Tuning a minibinder against a RimI-like acetylase

The target is a bacterial enzyme annotated as a RimI-like acetylase of ribosomal protein S18. The binder is an 85-residue miniprotein.

Target sequence: MRDAEPEDAAEVARVHVRAWQVGYRGLLPDEYLGGLRLEDRTRRYTFGDTRPDQPATIVAVLDGRILGFATTGPSRDEDVPGSGEVYAIYVSPQTWGRGIGGTLLIEARARLLARGFTEAVLWVLAGNERAQRCYRADGWHRDGHRREEDVGGVPTEVVRHRRRLD

Starting binder: MSKKKLKKMQKIIEEFTIADHAKEEMKKMELTEDDVRKAMEKAVKKGAALNVNNMGAVAARRHPGLSMFFDKDGEVTVIFWAEFA

Here is the predicted structure of the unmutated complex.
Amino acid sequence: MRDAEPEDAAEVARVHVRAWQVGYRGLLPDEYLGGLRLEDRTRRYTFGDTRPDQPATIVAVLDGRILGFATTGPSRDEDVPGSGEVYAIYVSPQTWGRGIGGTLLIEARARLLARGFTEAVLWVLAGNERAQRCYRADGWHRDGHRREEDVGGVPTEVVRHRRRLD
Amino acid sequence: MSKKKLKKMQKIIEEFTIADHAKEEMKKMELTEDDVRKAMEKAVKKGAALNVNNMGAVAARRHPGLSMFFDKDGEVTVIFWAEFA
């Protein structure tokens, strides 16, 4: 695991786009997933700002290739303003089943703890049972909060999970 | 959302400033101030809070995935893309 660097943006975007297209099939509209553009997602990843209030991205690398990433920072939610948040965690679909996601989640928690957060939240698609099982295995629990997100013009439900970081 | 909270959110939209380091991030992401204003307007229209904190990070949570934090003076100090985990 290492911190993402500005040069990683395209590779991270590829992981993101592929993980969404494969992992969210049946959860998000096919037209929306098929319309995801690598160039558009690449522009979103600027990496390198280490200010304590900024998002931070880590990457999992094997043989010089980025296999997955996780992005963390302060919680975006009003009711937990002192908590951290895992904003994103994605693994290249070709490498699923190798524990990379679990390893990224462990490191993401360590990074949040090092920044001074003692608790964290994350939001996950309500229908994404695979990811929710992974979060439960890592000690996260649903706290009952729900939101409706507009993804590609379609109302989509996400649910919040919480965990102490120790 | 209360009328008091809605009025506060509209004032933020009218009066916000953007920190220099956040402007540099916007340039890299090809975002304009108008993009940020429109994102805030969409957030408030959907009932989301644009929070301005008293001493800590203020979360503004928005779709389609644009997120930002404000300081106590209404200055945008963080801007990034994130949806969900």

The site spans helices, strands and loops of the target. It includes an aromatic cluster (W20, Y24, W123), a stretch from R41 to P55, a loop carrying R76, D77 and E78, and a charged run from R147 to D150. All structures and binding effects here are computed, not measured, and may be mistaken.

Each step changes the best design so far and is compared with it.

Q: Step 1 is M to G at position 29, where the binder's second helix rests against target R44. What happens?

A: Computed binding goes down sharply, and the substitution is dropped. The model can no longer place the binder with confidence. Glycine removes the side chain and tends to destabilize helices, and either could be responsible.

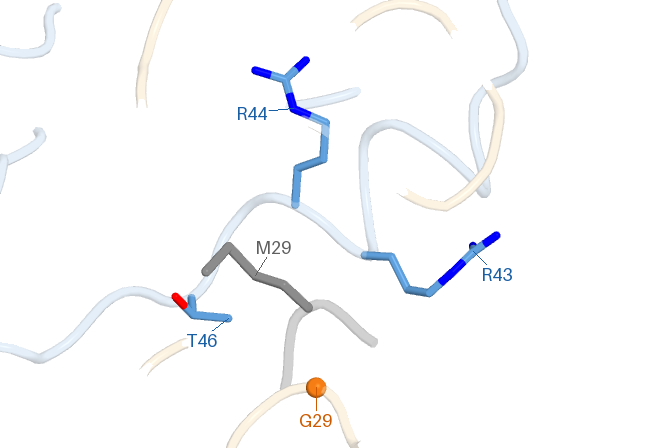
M to G at position 29 near target R43, R44 and T46, with the old side chain in gray, the new one in orange and target residues in blue. Dashes in these pictures mark polar contacts in a single prediction; the text follows the consensus of the predictions, so the two can differ.

Q: Step 2 is R to F at position 61, in the binder's second strand. The arginine forms salt bridges with target D77 and E149 but also presses against the positive R76 and R147. How does phenylalanine fare?

A: It outperforms in silico, giving a new best design so far. F61 makes no lasting target contact, while neighboring binder R62 now lies against target R76 and R147 and pairs with D77. One arginine may suit this mixed-charge patch better than two.

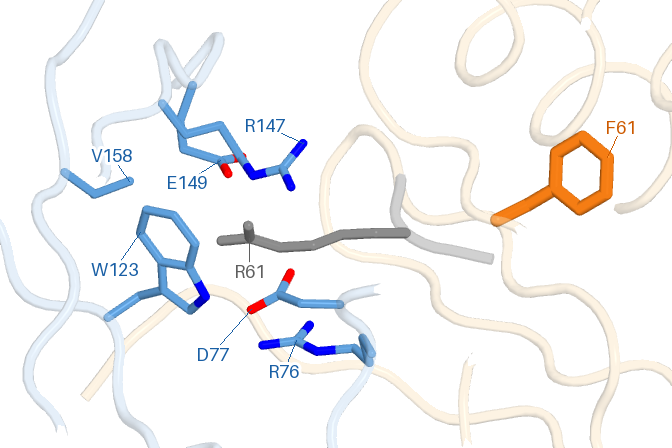
R to F at position 61, with target R76, D77, R147 and E149.

Q: Step 3 takes that neighbor, R to L at position 62. What comes of replacing the arginine that pairs with target D77?

A: The design is less likely to bind, by the model, so R62 stays. Leucine has no stable contact with the target. Losing the arginine's reach and salt bridge probably costs more than easing the repulsion gains.

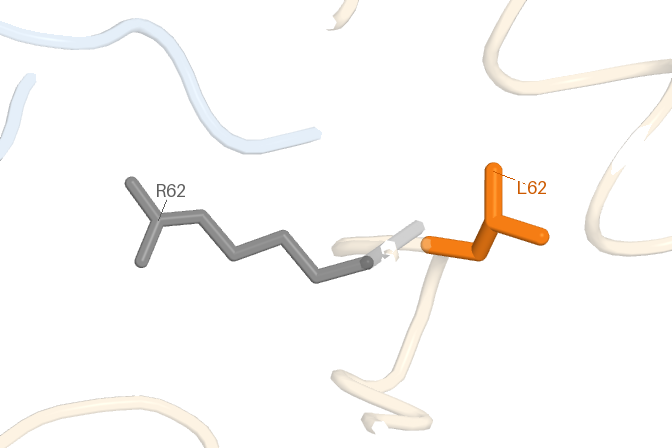
R to L at position 62, with the old binder laid onto the new pose and no target residue near enough to draw.

Q: Step 4 combines N to R at position 53, R to S at 62, F to W at 84 and A to N at 85. Binder N53 touches target P74, R62 pairs with D77, F84 sits in the aromatic cluster, and A85 lies against L122. What is the net effect?

A: Computed binding goes down, and none is kept. Binder R53 reaches target P81, W84 adds L28 to its contacts, and N85 makes new hydrogen bonds, but S62 loses touch with the target. That loss echoes step 3, though the blame cannot be assigned to one substitution.

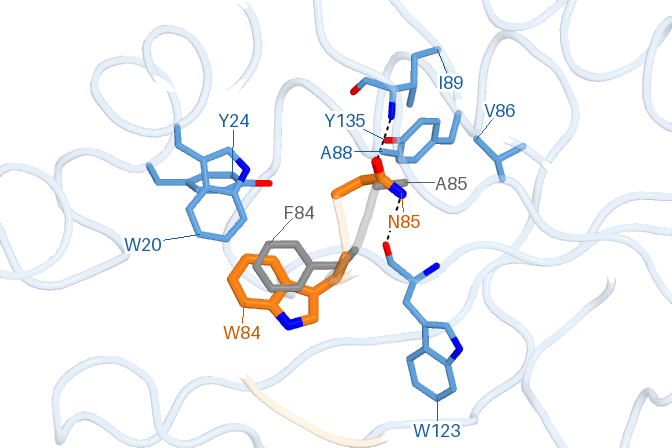
F to W at position 84 and A to N at 85, with target W20, Y24, I89 and W123.

Q: Step 5 brings H to L at position 21, M to H at 55, A to W at 82 and F to I at 84. In order, the old residues contact target R51, P52 and D53, Y87, and the aromatic cluster. How does this set do?

A: It underperforms badly in silico and is discarded. Binder L21 still meets target R51, but H55 only grazes D53, W82 trades Y87 for E149, and I84 loses Y24, W123 and V151. Isoleucine may underfill the pocket, although it is not tested alone.

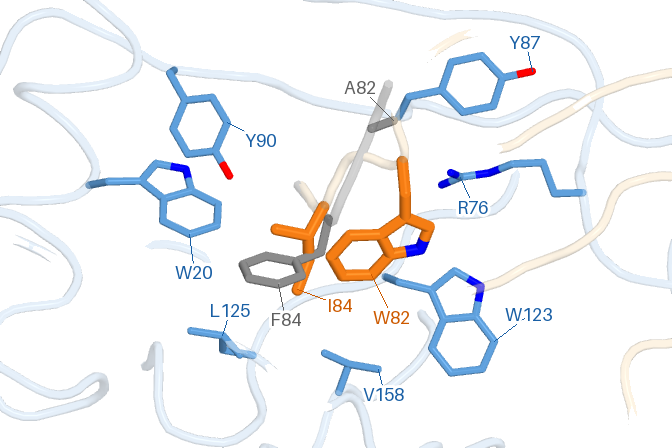
F to I at position 84 and A to W at 82, with target W20, Y87, W123 and L125.

Q: Step 6 is A to G at position 60, a binder strand residue that only brushes target R76. Does its methyl group matter?

A: Removing it is expected to hurt, so alanine remains. G60 has no persistent target contact. With so little contact to lose, the cost may come from glycine loosening the strand.

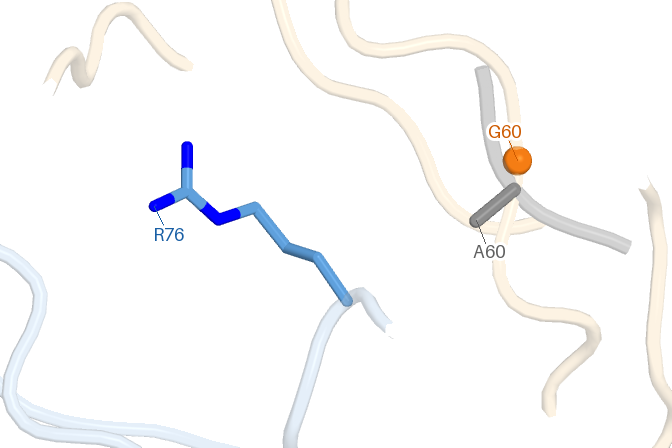
A to G at position 60, beside target R76.

Q: Step 7 is R to Y at position 62. Can tyrosine stand in for an arginine that lies against target R76 and R147 and pairs with D77?

A: The model makes this design less likely to bind, and it is set aside. Tyrosine keeps both packing contacts and hydrogen-bonds to target D77 and the R76 backbone. Leucine, serine and tyrosine all lack the positive charge, which suggests that the salt bridge matters.

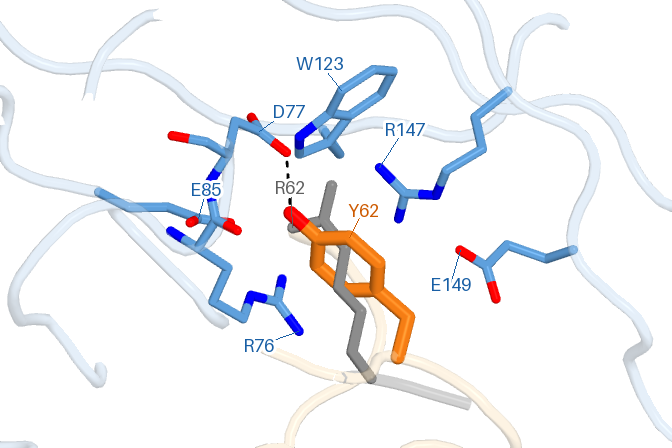
R to Y at position 62, with target R76, D77 and R147.

Q: Step 8 is E to A at position 83, in the binder's tail. The glutamate touches target W20 and forms salt bridges with R41 and R44. What does alanine do?

A: Computed binding falls steeply, so E83 is retained. Alanine loses all three contacts and ends up by target R147 and E149. The acid probably anchors the tail against the target's arginines.

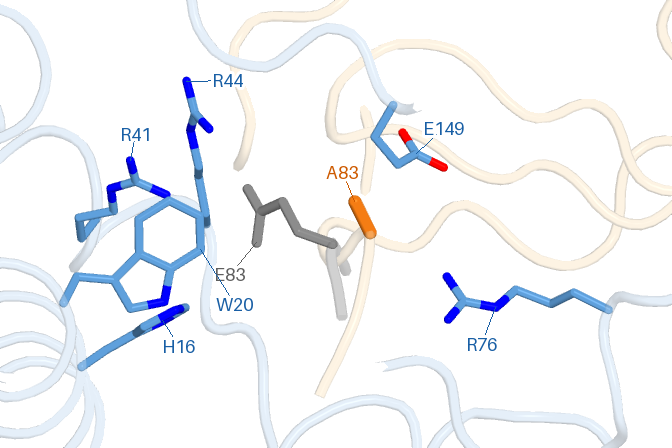
E to A at position 83, with target W20, R41, R44 and E149.

Q: Step 9 is A to K at position 48, a binder loop residue with no regular target contact. What does a long, positive side chain bring?

A: The design is more likely to bind, by the model, and becomes the best design so far. K48 hydrogen-bonds to the backbone of target E148 and forms a salt bridge with E149. Lysine seems to reach an acidic edge that alanine cannot.

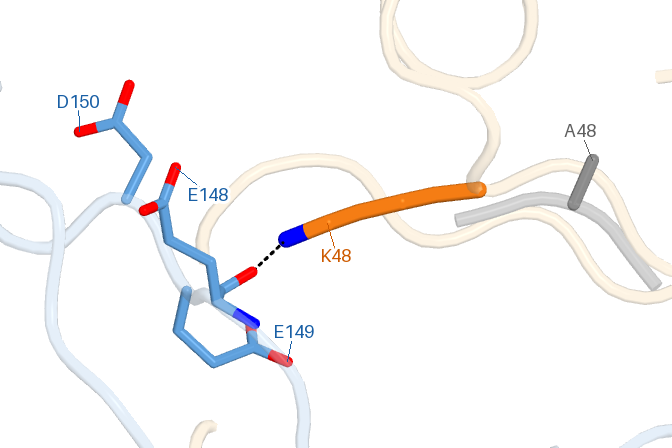
A to K at position 48, with target E148, E149 and D150.

Q: Step 10 is L to Q at position 50, in the binder's first strand. Leucine skims target R76, D77, E78 and R147. Does a polar residue make a difference?

A: Computed binding is about level, and the substitution is not adopted here. Glutamine settles against target E78 without a new hydrogen bond, which may be why little changes.

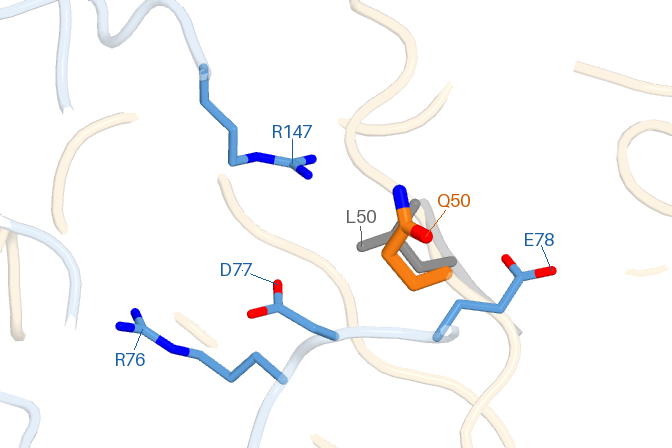
L to Q at position 50, with target R76, D77, E78 and R147.

Q: Step 11 is A to G at position 82, where the binder's tail leans on target Y87. What follows?

A: Glycine underperforms in silico, and A82 stays. The backbone hydrogen-bonds to target R76, but the Y87 contact disappears. The methyl group likely provides a useful fit and steadies the tail.

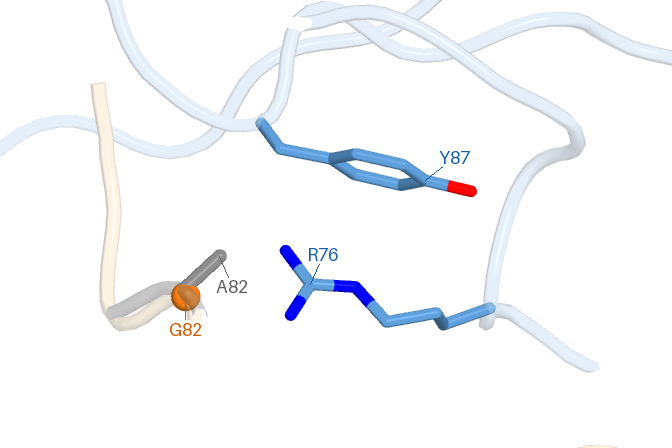
A to G at position 82, with target R76 and Y87.

Q: Step 12 is K to Y at position 28, on the binder's second helix, where lysine lies against target T46. How is a ring received?

A: It is expected to hurt a great deal and is not kept. Tyrosine still touches target T46 and adds R43, so the contacts do not explain the drop.

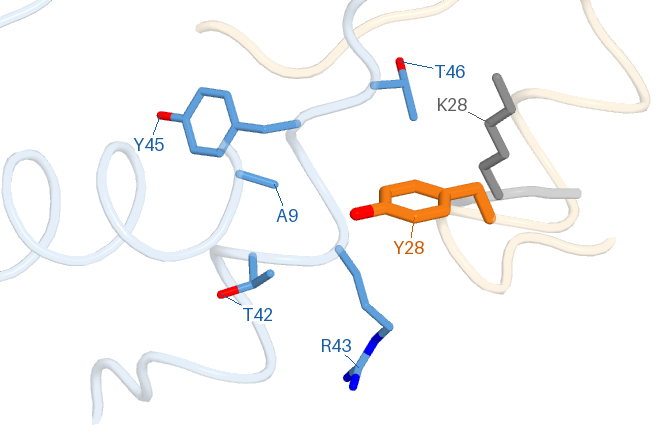
K to Y at position 28, with target T42, R43, Y45 and T46.

Q: Step 13 makes K to H at position 28, L to N at 50, T to L at 77 and F to W at 80. Binder K28 touches target T46, L50 skims the R76 loop, T77 bonds through its backbone to Q54, and F80 rests on P55 and Y87. Where does this lead?

A: Computed binding goes down, and all four are dropped. Binder L77 keeps the backbone bond, N50 bonds to the target's R76 backbone, and W80 adds F47 and T71. H28 touches target R43 and T46 just as tyrosine did, making it a suspect, though an unproven one.

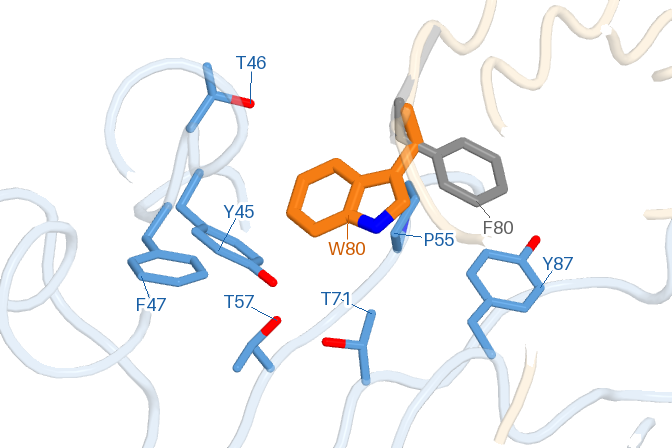
F to W at position 80, with target F47, P55, T71 and Y87.

Q: Step 14 joins E to K at position 25, L to Q at 50, V to I at 52 and P to Q at 64. Binder E25 hydrogen-bonds to target T46 but sits near the like-charged D49. L50 and V52 lightly touch the R76 loop, and P64 rests on D150. What is the result?

A: The combination outperforms in silico and is the new best design so far. Binder K25 forms a salt bridge with target D49 and a hydrogen bond with Q54, while Q64 hydrogen-bonds to D150. Q50 meets target E78, and I52 remains peripheral. Since Q50 was neutral alone, the charge reversal and the D150 bond are plausible sources of the gain, but neither is isolated.

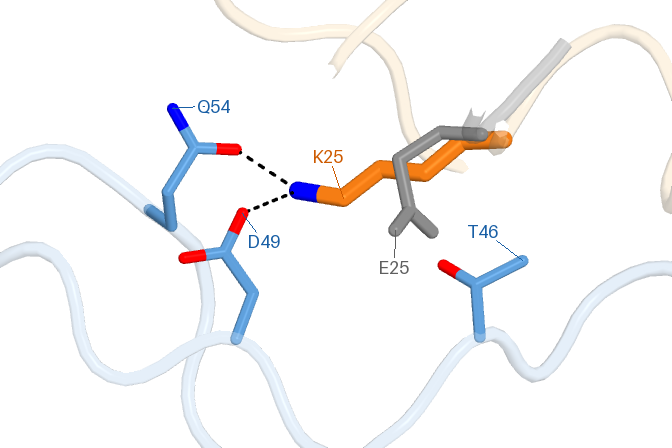
E to K at position 25, with target T46, D49 and Q54.

Q: Step 15 has A to V at position 22, Q to K at 50, D to N at 71 and V to L at 76. Of these binder residues, only Q50 consistently touches the target, at E78. What changes?

A: Computed binding holds roughly steady, and the set is not carried forward. Binder K50 touches target E78 without forming a salt bridge, and the other three still make no lasting contact.

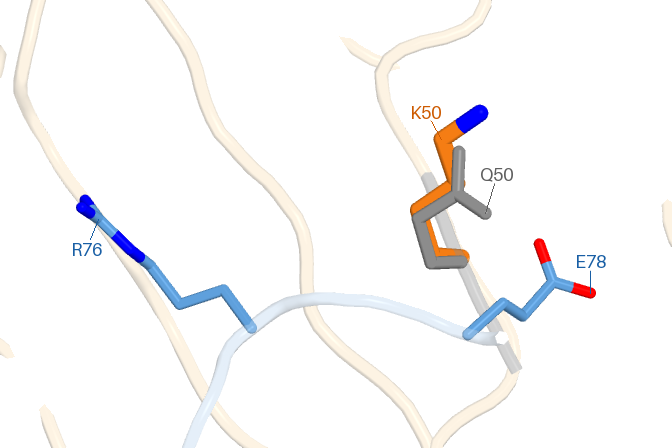
Q to K at position 50, with target R76 and E78.

The best design overall comes from step 14. It carries F61, K48, K25, Q50, I52 and Q64, has a confidently modelled interface, and is far more likely to bind than the start, by the model.

Final binder: MSKKKLKKMQKIIEEFTIADHAKEKMKKMELTEDDVRKAMEKAVKKGKAQNINNMGAVAAFRHQGLSMFFDKDGEVTVIFWAEFA

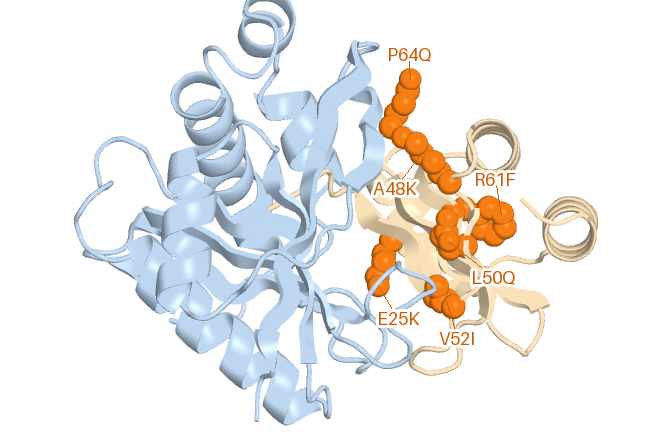
The final complex, with the target in pale blue, the binder in pale orange and the changed side chains as orange spheres.

The predictions favor a binder whose tail carries a small side chain at 82 against target Y87, an acid at 83 for R44, and an aromatic ring at 84 among W20, Y24 and W123. They favor positive residues that can reach the target's acids: arginine at 62 near D77 and E149, lysine at 48 by E148 and E149, and, on less direct evidence, lysine at 25 for D49. Glutamine at 64 may help at target D150, while binder position 50 tolerates several side chains.

On the binder's second helix, the model prefers K28 and M29 beside target T46. It disfavors rings at 28, glycine at 29, 60 or 82, uncharged replacements at 62 or 83, and a second arginine at 61 next to the target's R76 and R147.